An arginine projecting from a helix of the target, a DUF1330 domain-containing protein from Sphingomonadaceae, marked the site, which spread from that helix onto neighboring strands and loops. All structures and binding effects described here were computed, and none was measured.

Target sequence: MHGAFILTTVTITDSQSFGEYRAAVGQVNARLGGEMLVRGGVREVLEGDAIEGEIVVALGFADAEAARAYITSPEYRALAPMRERAGHFTIRLVA

Starting minibinder, 91 residues: SSEVERLERELEEELEVFGAALDEAVKLWEGVDNVKVFELYNPLDDLEEATTKVKMLEDPEEKARALRKAIRMLREGIAFFREAIRERRAQ

Predicted structure:
Amino acid sequence: MHGAFILTTVTITDSQSFGEYRAAVGQVNARLGGEMLVRGGVREVLEGDAIEGEIVVALGFADAEAARAYITSPEYRALAPMRERAGHFTIRLVA
Amino acid sequence: SSEVERLERELEEELEVFGAALDEAVKLWEGVDNVKVFELYNPLDDLEEATTKVKMLEDPEEKARALRKAIRMLREGIAFFREAIRERRAQ
Repeated sequence: MHGAFILTTVTITDSQSFGEYRAAVGQVNARLGGEMLVRGGVREVLEGDAIEGEIVVALGFADAEAARAYITSPEYRALAPMRERAGHFTIRLVA
Repeated sequence: SSEVERLERELEEELEVFGAALDEAVKLWEGVDNVKVFELYNPLDDLEEATTKVKMLEDPEEKARALRKAIRMLREGIAFFREAIRERRAQ
């Protein structure tokens, strides 16, 4: 059971940049860990102000400290410019 | 070893096919269904993990096993992209 997860929602604005980011962050994840808990897209908004077509990813960690260590790591932070070109990201720590 | 070198060449060849099929699929689906575009990139998650593992291995037998697994993943990805292309073109 995971004590925390990083919840990311994305509206893709540049498909090529998103693919490049996906590959780069995949390499980071392979080294720093984290378990993919959710990987999908919003096909339909059933209630509320969510965005159809937005992407939802949840990466699980043992606890909030581990999740924070991942998100603040130099490896992850180095990807910020690429992430910004790829889309509009909202990143939340949930514990 | 000679087997690792052969598998590395095979991996490179499959990566080229993979990249071309992925690029074609993304171009056909972008602007049409961005959730589909996201899904097309899903194989990269497992592939990046597999290729990172290959780079970390020194033992030739372990490296060969990891290379075969990565090649299998590439072939599955190629099939997935080709199906997505067929699906889009049938629309």

That arginine was R22. The binder approached it mainly through its second helix, placing F38 and Y41 near the target's F18 and turning acidic side chains toward target R22, R39 and R43. Each variant made one swap in the current lead, initially the starting design, and only swaps that improved on it were carried forward.

D33A was predicted to weaken binding. From a binder loop, D33 had formed a salt bridge with the target's R43. Alanine, short and uncharged, found no lasting partner, and the binder's V35 also lost its packing against R43.

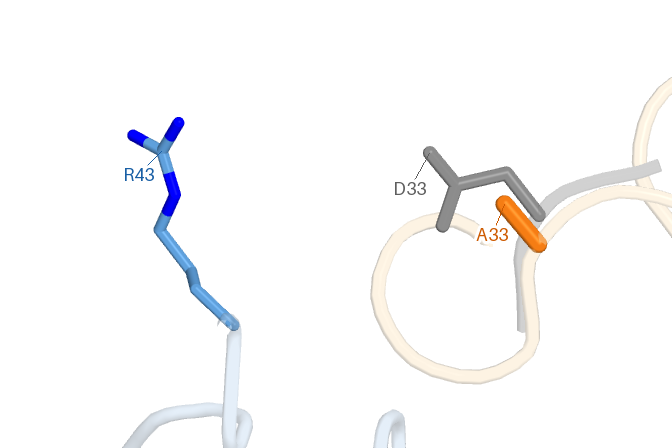
D33A beside target R43, with the old side chain in gray, the new one in orange and the target in blue. Dashes in these pictures mark polar contacts in a single prediction; the description keeps to bonds found in a majority of the models.

D33Q also weakened predicted binding. Glutamine was polar but held no stable contact, and binder V35 again parted from target R43. Gains elsewhere, including contacts between binder N34 and target I12, did not compensate. Together, the two swaps suggested that this position needed its negative charge.

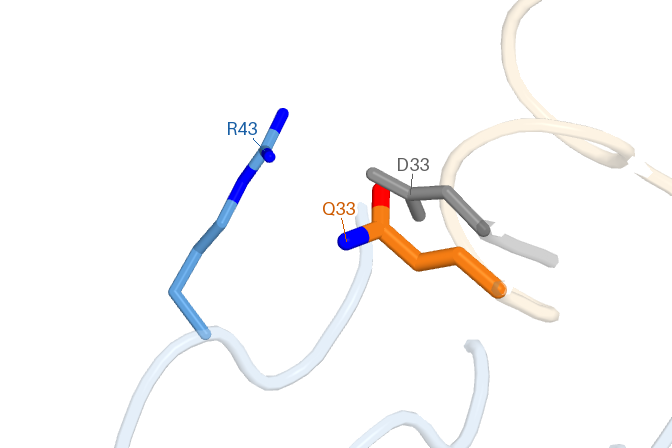
D33Q beside target R43.

With Y41Q, binding was predicted to weaken. The tyrosine had hydrogen-bonded to the backbone of target S15 while lying against F18, G19 and R22. Glutamine preserved the hydrogen bond and the R22 contact but left F18 and G19 uncovered, which probably explained the cost.

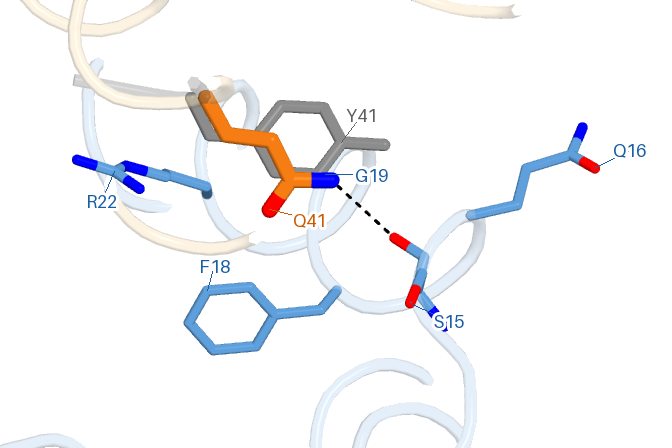
Y41Q with target S15, F18, G19 and R22.

Weaker binding was predicted for N42E, in the second helix. Asparagine had hydrogen-bonded to target R22 and rested against R39, whereas glutamate only grazed R22. Binder F38 also lost target V57, and binder E48 lost target Q27. Nearby arginines did not guarantee an added acid a salt bridge.

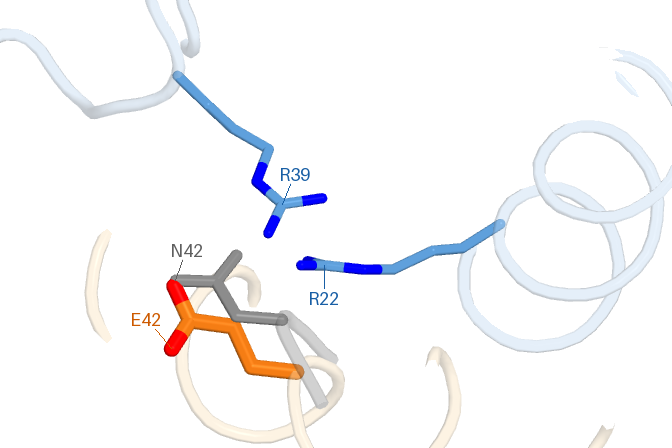
N42E with target R22 and R39.

Y41I was predicted to weaken binding sharply. Of the tyrosine's target partners, isoleucine retained only G19, and packing by binder F38, N42 and E48 thinned as well. A short side chain branched close to the backbone apparently could not span the surface that the ring had covered.

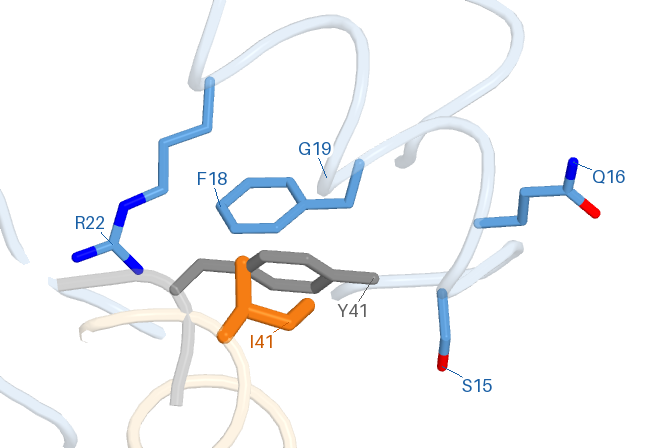
Y41I with target S15, F18, G19 and R22.

E48A was predicted to strengthen binding, and this variant became the current lead. Farther along the second helix, glutamate had touched target A23, G26 and Q27 and hydrogen-bonded to Q27. Alanine kept only the packing on G26 and Q27, but binder T51 and T52 now hydrogen-bonded to Q27. A small side chain opposite a glycine may have let the helices fit together more comfortably.

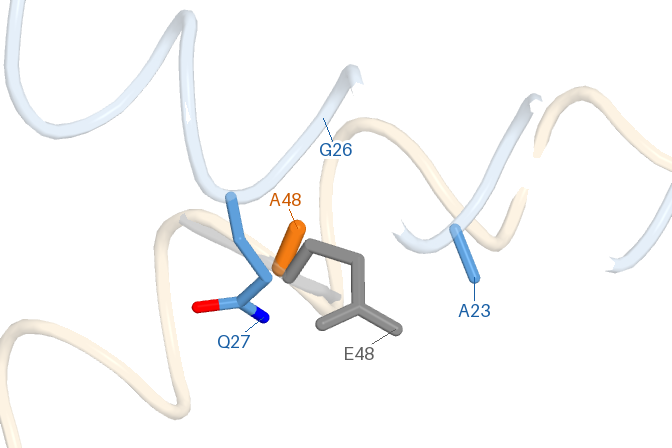
E48A opposite target A23, G26 and Q27.

F38L greatly weakened predicted binding. Phenylalanine had nestled between the target's helix and strands, touching F18, R22, R39, G40, I55 and V57. Leucine kept the backbone hydrogen bond to R22 but no longer packed against R22, R39 or V57, and the binder's threonines lost their bonds to target Q27. The hollow seemed to require the reach and flat face of a ring.

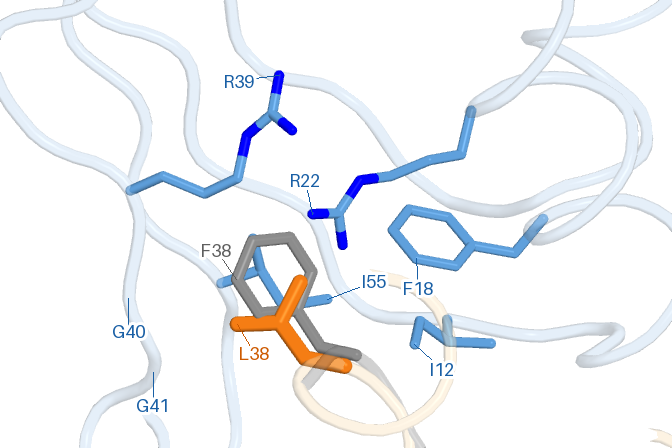
F38L among target F18, R22, R39, G40 and I55.

The N42L variant was expected to bind more weakly than the current lead. Leucine still lay against target R39 but could not hydrogen-bond to R22, and the backbone bond from binder F38 to R22 disappeared too. As with N42E, the likely cost was a disturbed polar network around that arginine.

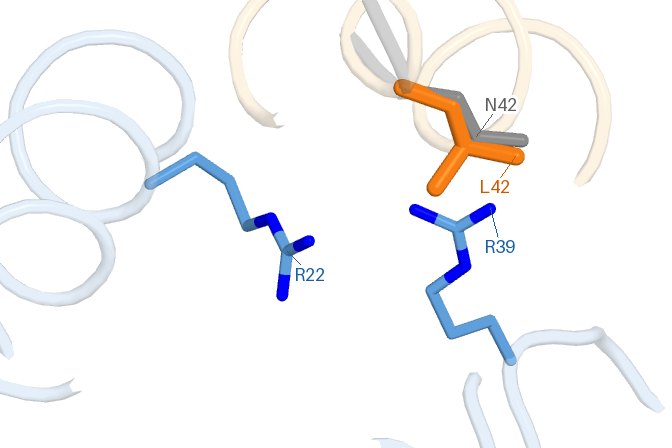
N42L with target R22 and R39.

For Y41L, the prediction was much weaker binding. Leucine reached target F18, G19 and R22, as tyrosine had, but lacked a hydroxyl for the S15 backbone. Binder L44 also came away from target R22 and A23. Touching the same residues was evidently not enough to replace the tyrosine.

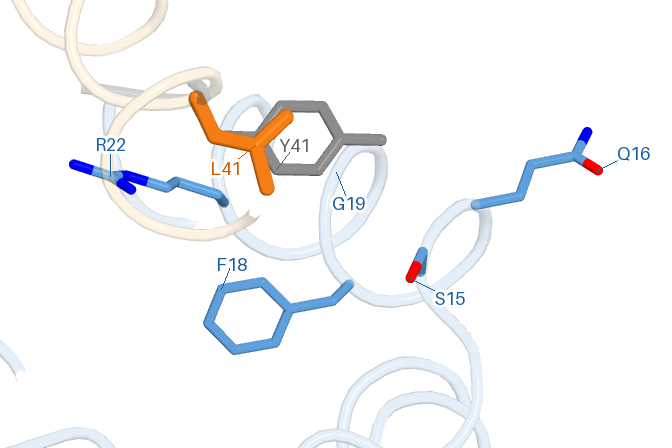
Y41L with target S15, F18, G19 and R22.

E39P was predicted to weaken binding severely. The glutamate's salt bridge to target R43 vanished, and proline offered no stable contact in return. Binder D33 lost its own bridge to R43, and binder F38 its backbone bond to target R22. Proline, lacking an amide hydrogen, may have distorted the second helix, so the effects of charge and shape could not be separated.

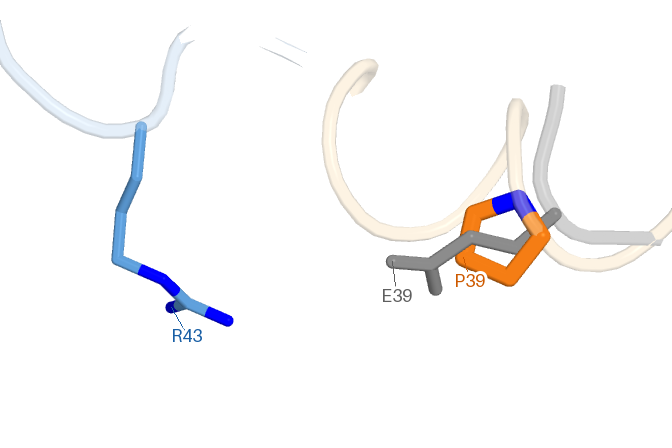
E39P beside target R43.

Modelled binding weakened greatly with Y41W. Tryptophan covered target F18, G19 and R22 but made no hydrogen bond to S15, and binder L44 and T51 lost contacts with target R22 and Q27, respectively. The larger ring system presumably held its donor in the wrong place and may have crowded its neighbors.

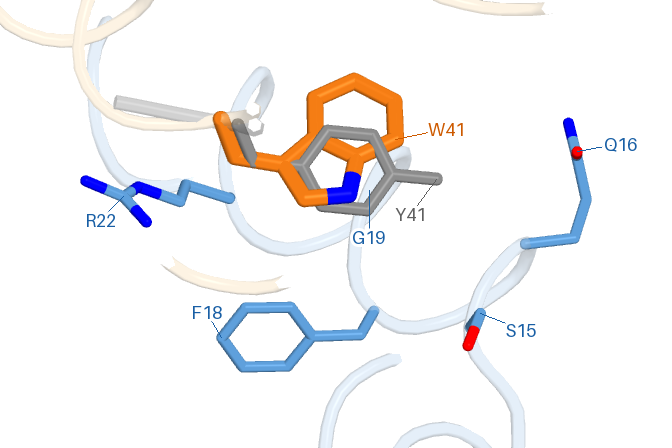
Y41W with target S15, F18, G19 and R22.

E30K, in the binder loop, was predicted to weaken binding. Glutamate had hydrogen-bonded to target S15, while lysine merely leaned against it. The serine appeared to favor an acceptor here, although the charge reversal could also have counted near an arginine-rich surface.

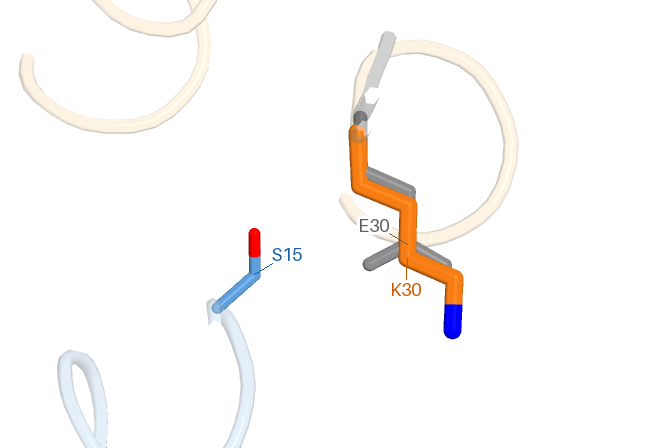
E30K beside target S15.

V26L, in the binder's first helix, brought a large predicted weakening. Valine had only brushed target S15, and leucine made no persistent contact, so direct interactions explained little. Binder N34 gained contacts, but F38, N42 and L44 lost packing on target V57, R39 and R22, respectively. The extra bulk may have shifted the second helix.

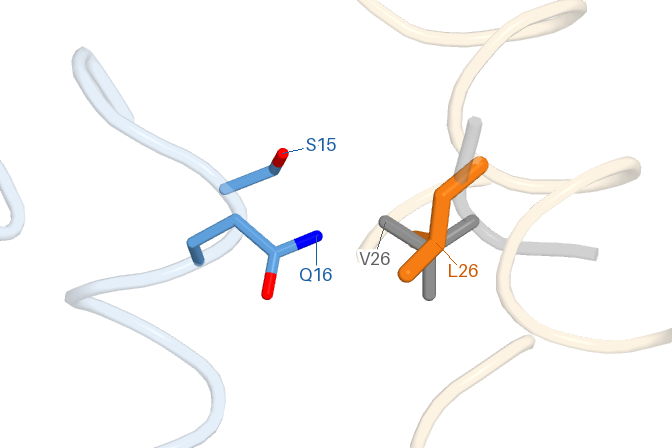
V26L near target S15 and Q16.

L74A strengthened predicted binding and joined E48A in the current lead. Neither residue at this third-helix position held contact with the target. Elsewhere, binder N34 and V37 gained packing on target I12, and binder L44 traded target R22 for G19, while binder A48 and T51 lost contacts with target Q27. An adjustment within the binder's fold was plausible, but the contacts did not establish the cause.

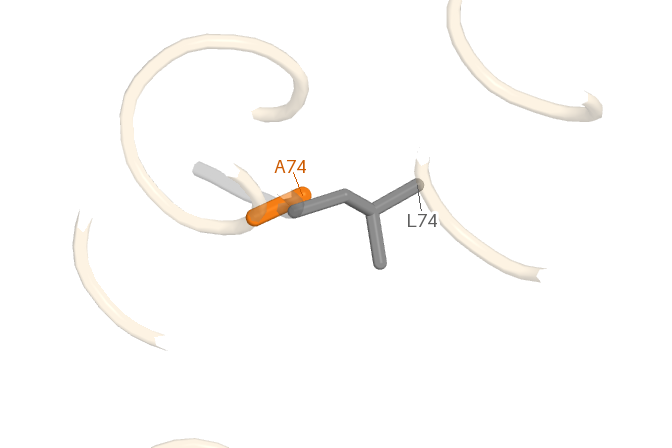
L74A, with no target residue close enough to be drawn.

F38D was predicted to weaken binding by a wide margin. Aspartate formed salt bridges with target R22 and R39 and kept the backbone bond to R22, but its packing shrank to F18 and I55. Binder V37, Y41 and N42 lost packing too. The new ion pairs probably could not repay the loss of the ring and the cost of partly burying a charge.

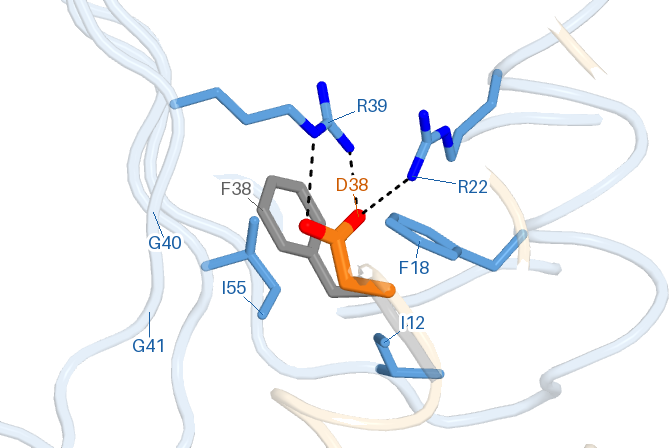
F38D among target F18, R22, R39, G40 and I55.

Y41M weakened computed binding. Methionine maintained packing on target F18, G19 and R22 but gave up the S15 hydrogen bond, and binder N34 and V37 slipped off target I12. The penalty was milder than those of isoleucine, leucine or tryptophan in earlier leads, perhaps because a flexible chain, like glutamine's, adapted better to the space.

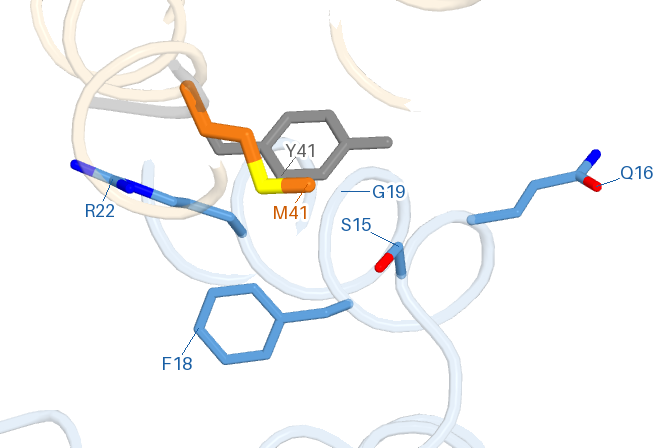
Y41M with target S15, F18, G19 and R22.

D45Q was predicted to strengthen binding and was kept. In the second helix, aspartate had formed salt bridges with target R22 and R39, whereas glutamine hydrogen-bonded to R22 and continued to pack against it. In the resulting complex, target R39 had a salt bridge with binder D46 and a hydrogen bond with binder N42. The longer, neutral amide may have fitted R22 better while neighboring residues satisfied R39.

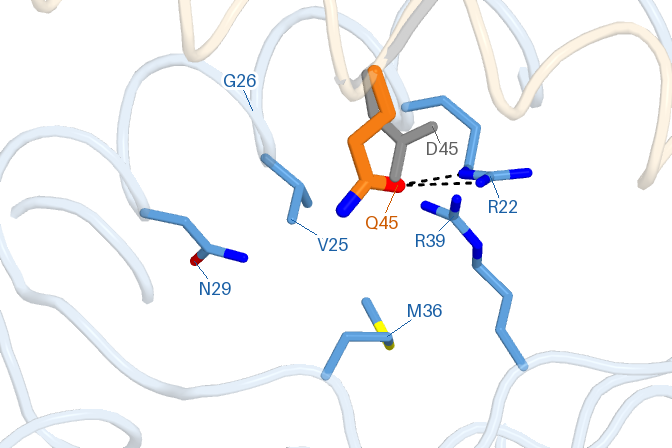
D45Q with target R22, V25, G26, N29, M36 and R39.

The best design of the series combined E48A, L74A and D45Q, and was predicted to bind far more strongly than the start.

Final sequence: SSEVERLERELEEELEVFGAALDEAVKLWEGVDNVKVFELYNPLQDLAEATTKVKMLEDPEEKARALRKAIRMAREGIAFFREAIRERRAQ

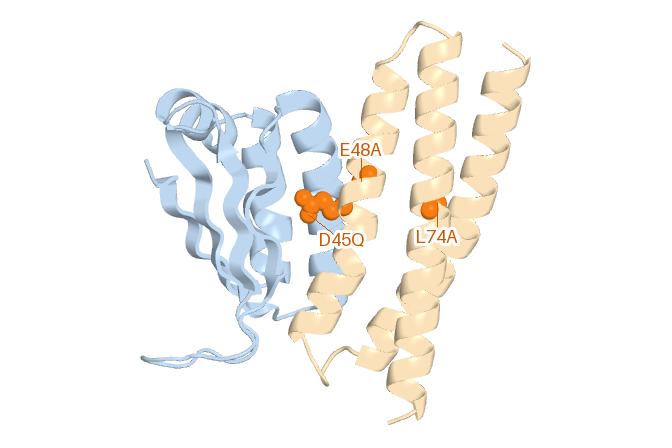
The final complex, with the target in pale blue, the binder in pale orange and the side chains from D45Q, E48A and L74A as orange spheres.

The predictions favored a binder helix carrying two aromatic anchors: phenylalanine at 38, filling the hollow between the target's helix and strands, and tyrosine at 41, covering target F18 and G19 while bonding to the S15 backbone. Around them, the target's arginines called for different partners. R43 was best served by acids at binder positions 33 and 39, and R22 by neutral amides, asparagine at 42 and glutamine at 45. Glutamate at binder position 30 suited target S15, while alanine was preferred both at 48, opposite target G26, and at 74, away from the interface.

The changes to avoid, by the same predictions, were replacing either anchor, even with another hydrophobic residue, putting proline at binder position 39, enlarging binder V26, and adding an acid merely because a target arginine lay close by.